Interviewer: A loop tyrosine sits among the strands at this site on a dirigent protein from ginger, Zingiber officinale.

The target's sequence is: MAYYCSFKPLLLFLFFLIATTQGIDSITTHLHFFLHENYNSPNATSITVINSTTSNPGDFGSIGIFDDEIREGSSVDSKLIGRAQGIAPGVSLRQTTWLVLLNFVFTEGEYNGSSLTVVGRATLEGTSERSIIGGTGKFRMARGYTINTFLIRGGPAVHLIAEYDAYIVH

The starting nanobody is: QVQLQESGGGLVQPGGSLRLSCAASGSISSFRGVGWYRQVPGKERELVATIAWYGQAAFADSARGRFTISRGNAKNTVYLQMNNLKPEDTAVYYCWSLENTPDGTQTWGQGTQVTVSS

Co-folded model of the target and the binder:
């Protein structure tokens, strides 16, 4: 009884001090960048490593991996600013649905040495939303979301561009 | 090696719609890039729509918002729905697949003509 009463006043005091001294300086950051994904052997940036069973219409149990360049623009000559590295298993028994797990690893500019961790779905839609569930460096404790749209660079080669907008609270 | 056969091409007026079908001799799994190229005589083939190996669709700028791509339930059919067709969409359309592996090969259909004119 006594220690509980004494502990309660101390907890309220500490909570009040934390509340009055907590910075409200969360930073909201918007990043806009482009992933460059190449399917052309031998320079492929993504490959399938586990095949789906042929009896599963939803590609359940497939796994691919990727290591795409992050660039400031959709042109192949745009400034390289990082890499997007991850895995994508097929996770639906009935639909074509993939789970995408990736890190954006920045190697240039203000966020050099920092990363974002993103998890979410891919479906047959051309546009996807995914969650930012964390990060490292300047993005420690980050939360937010990404919107991406896949585009085809013209010409005969298979060169896909994912245009990303990331909305980050950190 | 999978063999591909297109159908559904034809003559259509501007603003019209066509649905192209591609039948495969075997399963077109998600490990393959699958999609549609088109070719105007005297020009190189261009990729206009594809399903990425992890299921997300991608479109050329000229097709985005007008075309959709889908698979049939049995994984041996790919569809291209083309809406609001324009004269510049006139081309031979080829179904295409790529094994996304170090030793992967491309496979092409024979092509189907799409003509958009009044």
């Amino acid at each position: 009884m006594a220690y509980y009463c004494s502990f309660k006043p101390l907890l309220l005091f500490l909570f009040f001090l934390i509340a009055t001294t907590q910075g409200i300086d969360s930073i909201t950051t918007h990043l806009h960048f482009f992933l460059h994904e190449n399917y052309n052997s031998p320079n492929a940036t993504s490959i399938t490593v586990i095949n789906s069973t042929t009896s599963n219409p939803g590609d359940f149990g497939s796994i691919g991996i990727f290591d795409d360049e992050i660039r400031e623009g959709s042109s192949v000559d745009s400034k390289l600013i990082g890499r997007a590295q991850g895995i994508a298993p097929g996770v639906s028994l009935r639909q074509t649905t993939w789970l995408v797990l990736l890190n954006f690893v920045f190697t240039e500019g203000e966020y050099n040495g920092s990363s974002l961790t993103v998890v979410g779905r891919a479906t047959l839609e051309g546009t996807s939303e995914r969650s930012i569930i964390g990060g490292t460096g300047k993005f420690r404790m980050a939360r937010g979301y990404t919107i991406n749209t896949f585009l085809i660079r013209g010409g005969p080669a298979v060169h896909l561009i994912a245009e990303y907008d990331a909305y980050i609270v950190h | 090696q999978v063999q591909l056969q297109e159908s559904g091409g034809g003559l259509v007026q501007p603003g019209g719609s066509l649905r192209l079908s591609c039948a495969a001799s075997g399963s077109i799994s998600s490990f393959r890039g699958v999609g549609w190229y088109r070719q105007v005589p005297g020009k190189e083939r261009e990729l206009v729509a594809t399903i990425a190996w992890y299921g997300q669709a991608a479109f050329a700028d000229s097709a985005r918002g007008r075309f959709t791509i889908s698979r049939g339930n049995a994984k041996n059919t790919v569809y291209l729905q083309m809406n609001n067709l324009k004269p510049e969409d006139t081309a031979v359309y080829y179904c295409w697949s790529l094994e996304n592996t170090p030793d992967g090969t491309q496979t092409w259909g024979q092509g189907t003509q799409v003509t958009v004119s009044s």

How does the nanobody meet that tyrosine?

Designer: Its Trp53 in CDR2 and Leu98 in CDR3 both rest against it. The tyrosine is the target's Tyr39, with each chain numbered sequentially rather than by an antibody scheme. All structures and outcomes here are computed, not measured, and real binding may differ.

Interviewer: The first step changes Gly104 to Phe in the nanobody's CDR3. What does the glycine touch?

Designer: Nothing consistently, and the edit is expected to reduce affinity. The ring lies against target Tyr39, Ser41 and Ala44, and binder Arg32 gains contacts, but binder Ala52 leaves target Phe150. Bulk here may shift CDR2.

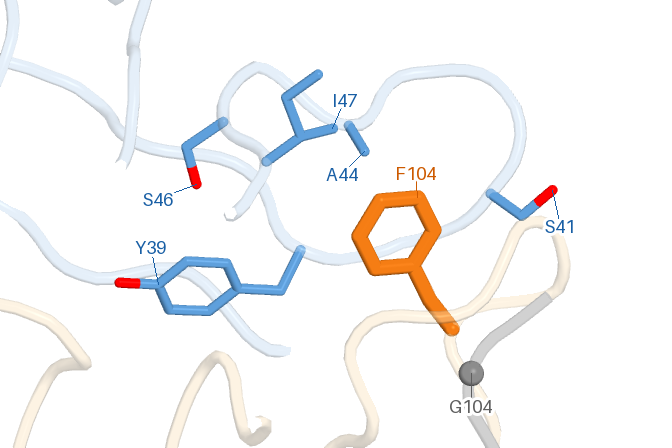
Gly104 to Phe near target Tyr39, Ser41 and Ala44, with the old residue gray, the new one orange and the target's residues blue. The close-ups each come from a single predicted structure, whose polar contacts are dashed; a bond that most other predictions lack is treated as absent in the text.

Interviewer: What about Ala57 to Gln in CDR2?

Designer: The alanine touches target Leu124 and forms a backbone hydrogen bond with Glu125. Glutamine is predicted to be very damaging. No reliable binding arrangement emerges, perhaps because the longer chain disturbs that close backbone pairing.

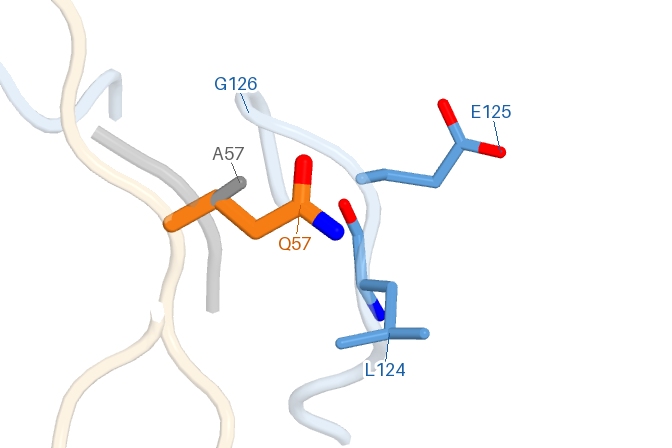
Ala57 to Gln, overlaid on the parent's pose, beside target Leu124, Glu125 and Gly126.

Interviewer: And next door, Ala58 to Arg?

Designer: Ala58 nestles against target Phe150 and Ile152. The edit is predicted to diminish binding sharply, leaving the nanobody's placement uncertain. A long, charged side chain probably cannot fit where a methyl meets this hydrophobic surface.

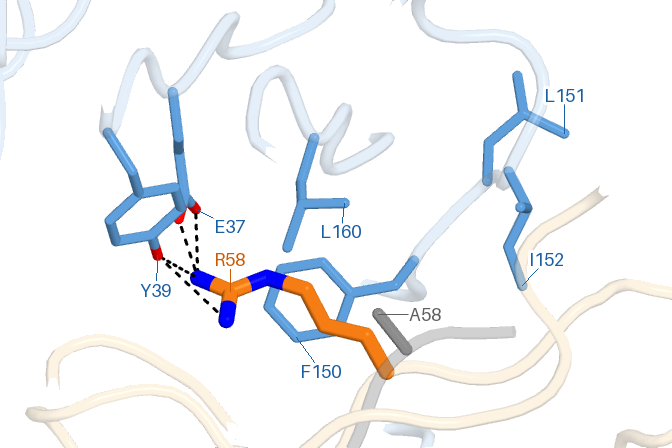
Ala58 to Arg beside target Phe150, Leu151 and Ile152.

Interviewer: How does Asp103 to Glu fare in CDR3?

Designer: The aspartate has no stable partner. Glutamate is expected to enhance affinity, so this becomes the parent, the best design so far and the base for further edits. It only grazes target Ser41, while binder Tyr54 gains contact with target Ala122. Those contacts don't clearly explain the gain.

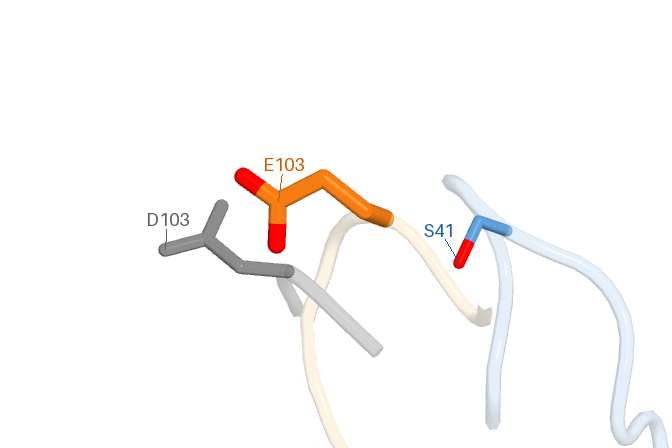
Asp103 to Glu near target Ser41.

Interviewer: What happens with Asn100 to Leu in the same loop?

Designer: In the parent, Asn100 leans on target Ile47 and hydrogen-bonds to Thr48. Leucine is predicted to diminish binding. It merely brushes Thr48, and although similar in size, it lacks the amide needed for that bond, a likely cause.

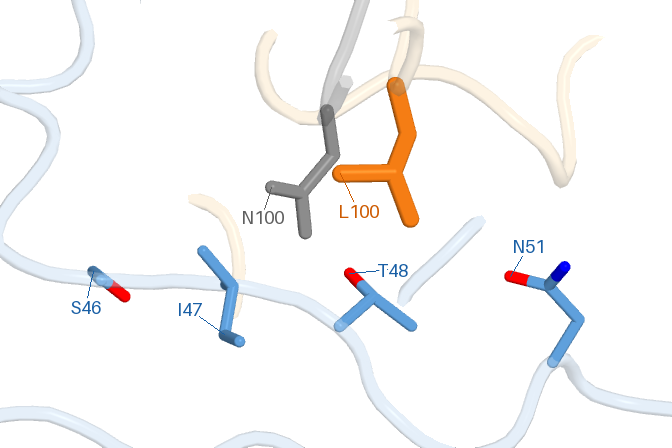
Asn100 to Leu beside target Ile47 and Thr48.

Interviewer: The next step combines Tyr54 to Phe, Phe59 to Ala and Gly104 to Gln.

Designer: Tyr54 in CDR2 hydrogen-bonds to target Glu37 and contacts Trp98, Ala122 and Phe150. Phe59 skims target Gly126, Phe150 and Ile152, and Gly104 skims Ser41. Together the edits are expected to reduce affinity greatly, and they give no dependable complex. Losing the hydroxyl that bonds to Glu37 could matter, but no edit is isolated.

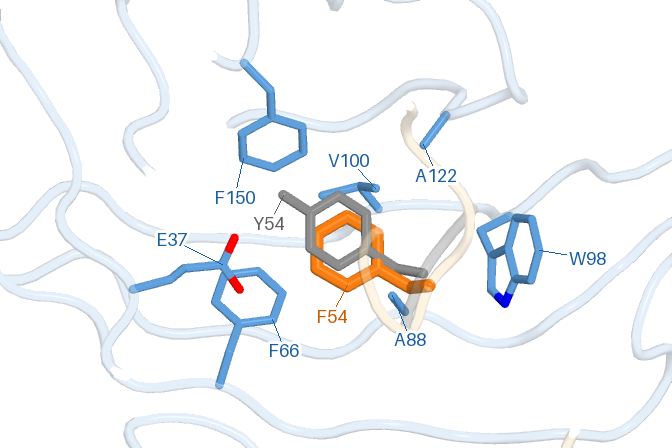
Tyr54 to Phe among target Glu37, Trp98, Ala122 and Phe150.

Interviewer: What does Gln56 to Glu do in CDR2?

Designer: The glutamine hydrogen-bonds to target Ser128, Arg130 and Asn148 and lies against Phe150. The edit is predicted to be damaging. Glutamate forms a salt bridge with Arg130 and touches Ala122 and Phe150, but the Ser128 and Asn148 bonds go, as does binder Asn100's bond to target Thr48. The charge pair apparently fails to repay those losses.

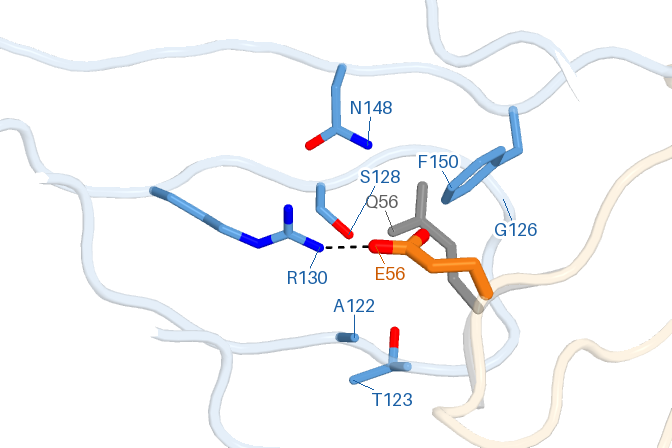
Gln56 to Glu near target Ser128, Arg130, Asn148 and Phe150.

Interviewer: And Leu98 to Ile in CDR3?

Designer: Leu98 sits against target Tyr39, and its isomer is expected to reduce affinity. Isoleucine hardly reaches the ring, and binder Arg32 loses its packing and hydrogen bond there too. Branching nearer the backbone seems to fit these surroundings less well.

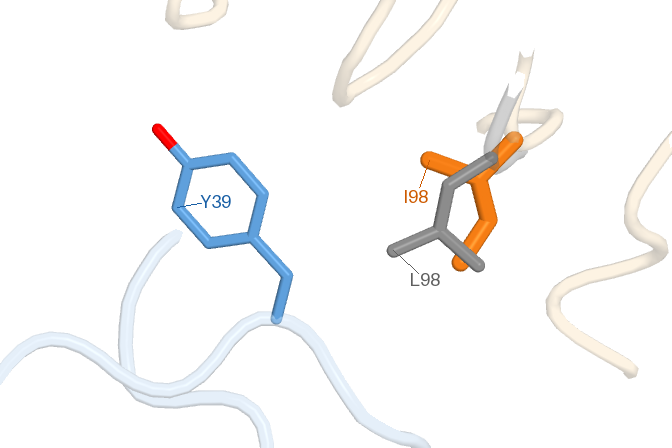
Leu98 to Ile beside target Tyr39.

Interviewer: What about Ala52 to Gln, Glu103 to Tyr and Gly104 to Ser together?

Designer: Ala52 in CDR2 contacts target Phe150, while the other two lightly touch Ser41. The combination is predicted to diminish binding severely, with no trustworthy pose. Glutamine may crowd the interface, though either CDR3 edit could contribute.

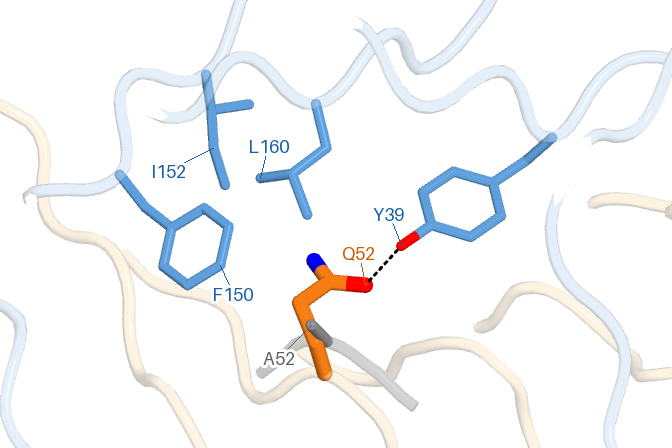
Ala52 to Gln among target Tyr39, Phe150, Ile152 and Leu160.

Interviewer: Suppose the edit is Leu98 to Gln?

Designer: The parent still has leucine against target Tyr39, and this replacement is predicted to be damaging. Glutamine makes only glancing contact with Tyr39, Asn40 and Val158. A polar amide is probably a poorer partner for the ring than a hydrocarbon.

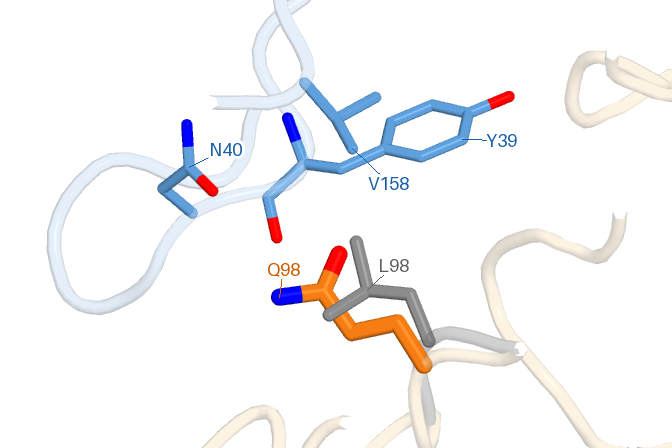
Leu98 to Gln near target Tyr39, Asn40 and Val158.

Interviewer: Now Pro102 to Lys, Glu103 to Asp and Gly104 to Tyr, all in CDR3.

Designer: The proline's backbone hydrogen-bonds to target Ser41, which the other two graze. A large reduction in affinity is expected. Lys102 loses that bond, Asp103 has no lasting contact, and Tyr104 settles on target Tyr39 and Ser41. Binder Ala52 leaves target Phe150, as it does with Phe104. The ring may be unwelcome, but this step also removes a rigid proline and undoes the favorable glutamate.

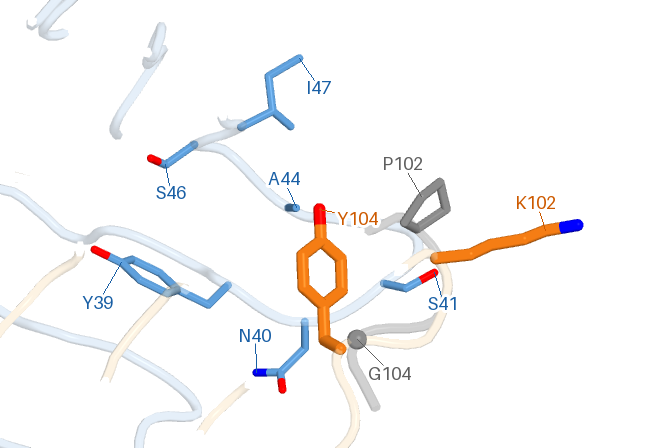
Gly104 to Tyr and Pro102 to Lys near target Tyr39, Asn40 and Ser41.

Interviewer: How about Ala58 to Ile?

Designer: That replaces the methyl against target Phe150 and Ile152, and it is predicted to be highly damaging. No convincing complex forms. Since both charged and hydrophobic replacements fare badly, size is the likely limit.

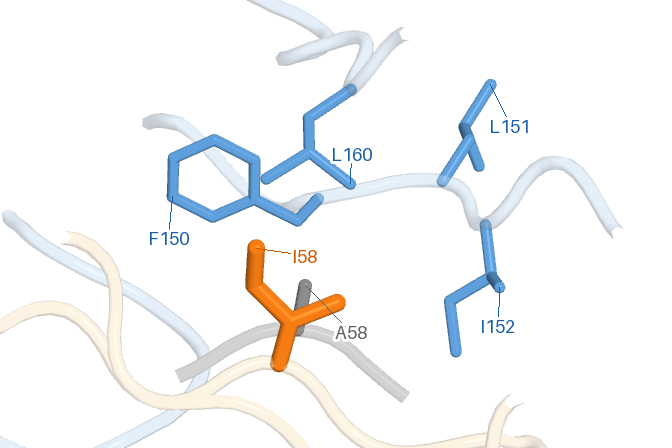
Ala58 to Ile beside target Phe150, Ile152 and Leu160.

Interviewer: What comes of Gly33 to Ile, Thr50 to Ile and Leu98 to Ile together?

Designer: Gly33 in CDR1 scarcely meets target Tyr39, Thr50 in CDR2 touches Leu160, and Leu98 rests on Tyr39. The set is predicted to boost binding and becomes the parent. Ile33 and Ile98 both press on Tyr39, with Ile98 also reaching Asn40, while Ile50 spans target Ile152 and Leu160. Binder Ala52 shifts from target Phe150 to Tyr39, and binder Gln56 loses its bond to Ser128. Fuller hydrophobic packing probably explains the gain. Ile98 is unfavorable alone, so the other edits may either outweigh it or change its fit.

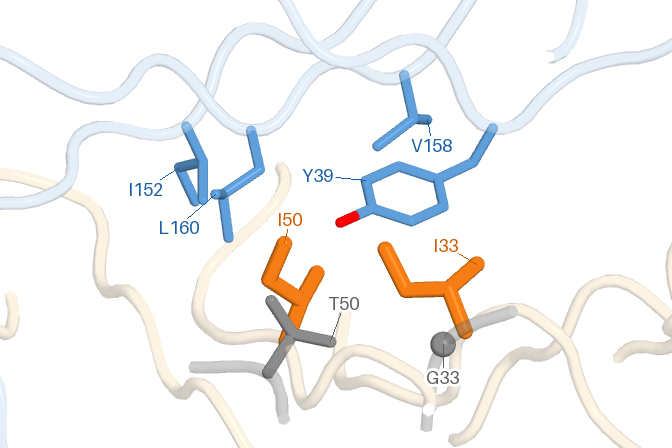
Thr50 to Ile and Gly33 to Ile among target Tyr39, Ile152, Val158 and Leu160.

Interviewer: And Gln56 to Glu on this parent?

Designer: Here the glutamine hydrogen-bonds to the backbone of target Glu125 and touches Phe150. This time the edit is predicted to be advantageous, and it is kept. Glutamate makes the Arg130 salt bridge, hydrogen-bonds to Ser128 and contacts Ala122 and Phe150. The reversal probably reflects context: this glutamine has already lost its earlier bonding network, so there is less to give up, and glutamate now recovers Ser128.

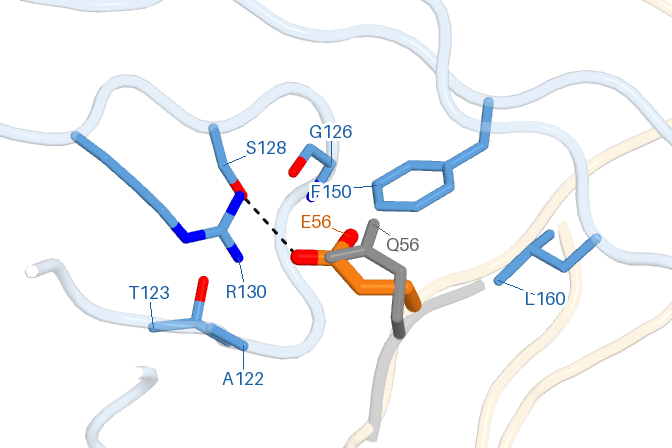
Gln56 to Glu near target Ala122, Ser128, Arg130 and Phe150.

Interviewer: What about Ile33 to Val, Glu56 to Ser and Trp96 to Val?

Designer: Ile33 touches target Tyr39, Glu56 holds Ser128 and Arg130, and Trp96 in CDR3 lies on Val158. These edits are expected to reduce affinity substantially. Val33 keeps Tyr39 and adds Val158, but Ser56 retains only Phe150, and Val96 has no regular partner. The shorter side chains at 56 and 96 probably cannot reach far enough, though their effects can't be separated.

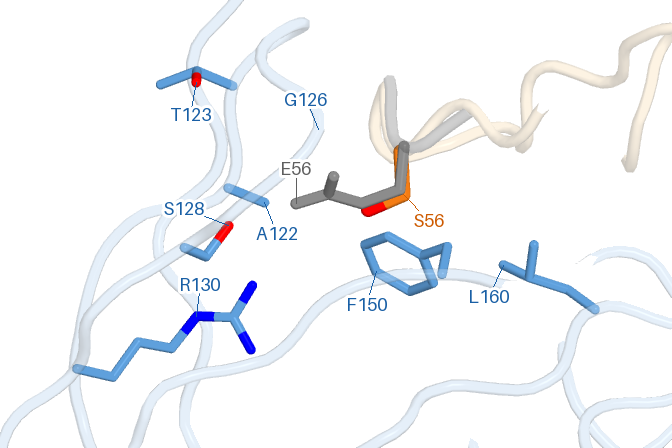
Glu56 to Ser near target Ser128, Arg130 and Phe150.

Interviewer: And Ser30 to Arg in CDR1, with Gly55 to Thr and Phe59 to Trp in CDR2?

Designer: All have faint target contacts: Ser30 with Asn51, Gly55 with Trp98, Thr123 and Leu124, and Phe59 with Ile152. This step is predicted to diminish binding greatly. Arg30 finds no steady partner, Thr55 hydrogen-bonds to target Tyr39 and touches Phe150, and Trp59 meets Glu125. Such different partners suggest that CDR2 has been displaced, though the responsible edit is unclear.

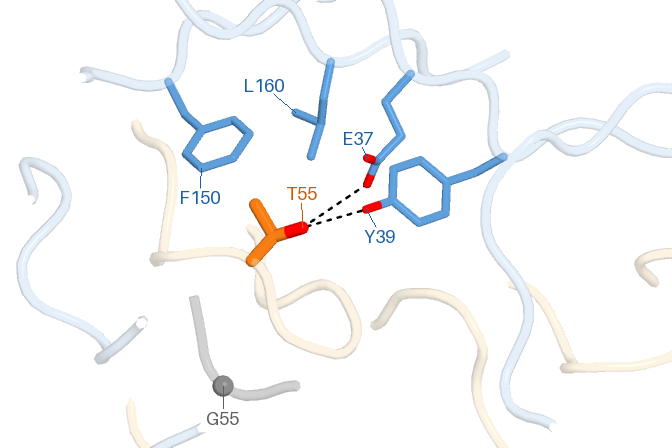
Gly55 to Thr, with the old binder overlaid on the new pose, near target Glu37, Tyr39 and Phe150.

Interviewer: Which design comes out best overall?

Designer: The one carrying Gly33 to Ile, Thr50 to Ile, Gln56 to Glu, Leu98 to Ile and Asp103 to Glu. Together these are expected to enhance affinity greatly over the start, and the interface is modelled with confidence.

Its sequence is: QVQLQESGGGLVQPGGSLRLSCAASGSISSFRIVGWYRQVPGKERELVAIIAWYGEAAFADSARGRFTISRGNAKNTVYLQMNNLKPEDTAVYYCWSIENTPEGTQTWGQGTQVTVSS

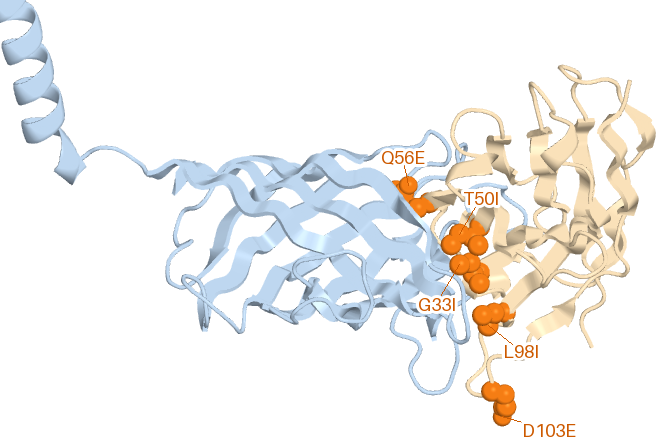
The whole final complex, with the target pale blue, the binder pale orange and side chains that differ from the start as orange spheres.

Interviewer: So what does this target want from a binder?

Designer: The predictions favor hydrophobic packing around target Tyr39, from binder Ile33 and Ile98, and over target Ile152 and Leu160, from Ile50, with those isoleucines supported only as a set. Binder Arg32 also holds Tyr39, and Trp96 covers target Val158. In CDR2, Trp53 and Tyr54 pair aromatic packing with hydrogen bonds to target Ser46 and Glu37, respectively.

Among the binder's polar positions, they favor Asn100 bonding to target Thr48, glutamate over aspartate at 103, and glutamate at 56 facing target Arg130 once the isoleucines are present. They favor keeping alanine at 57 and 58 and glycine at 104, and, less certainly, small residues at 52 and 55. They disfavor bulk at those positions, glutamine at 98, and edits that give up hydrogen bonds without enough in return.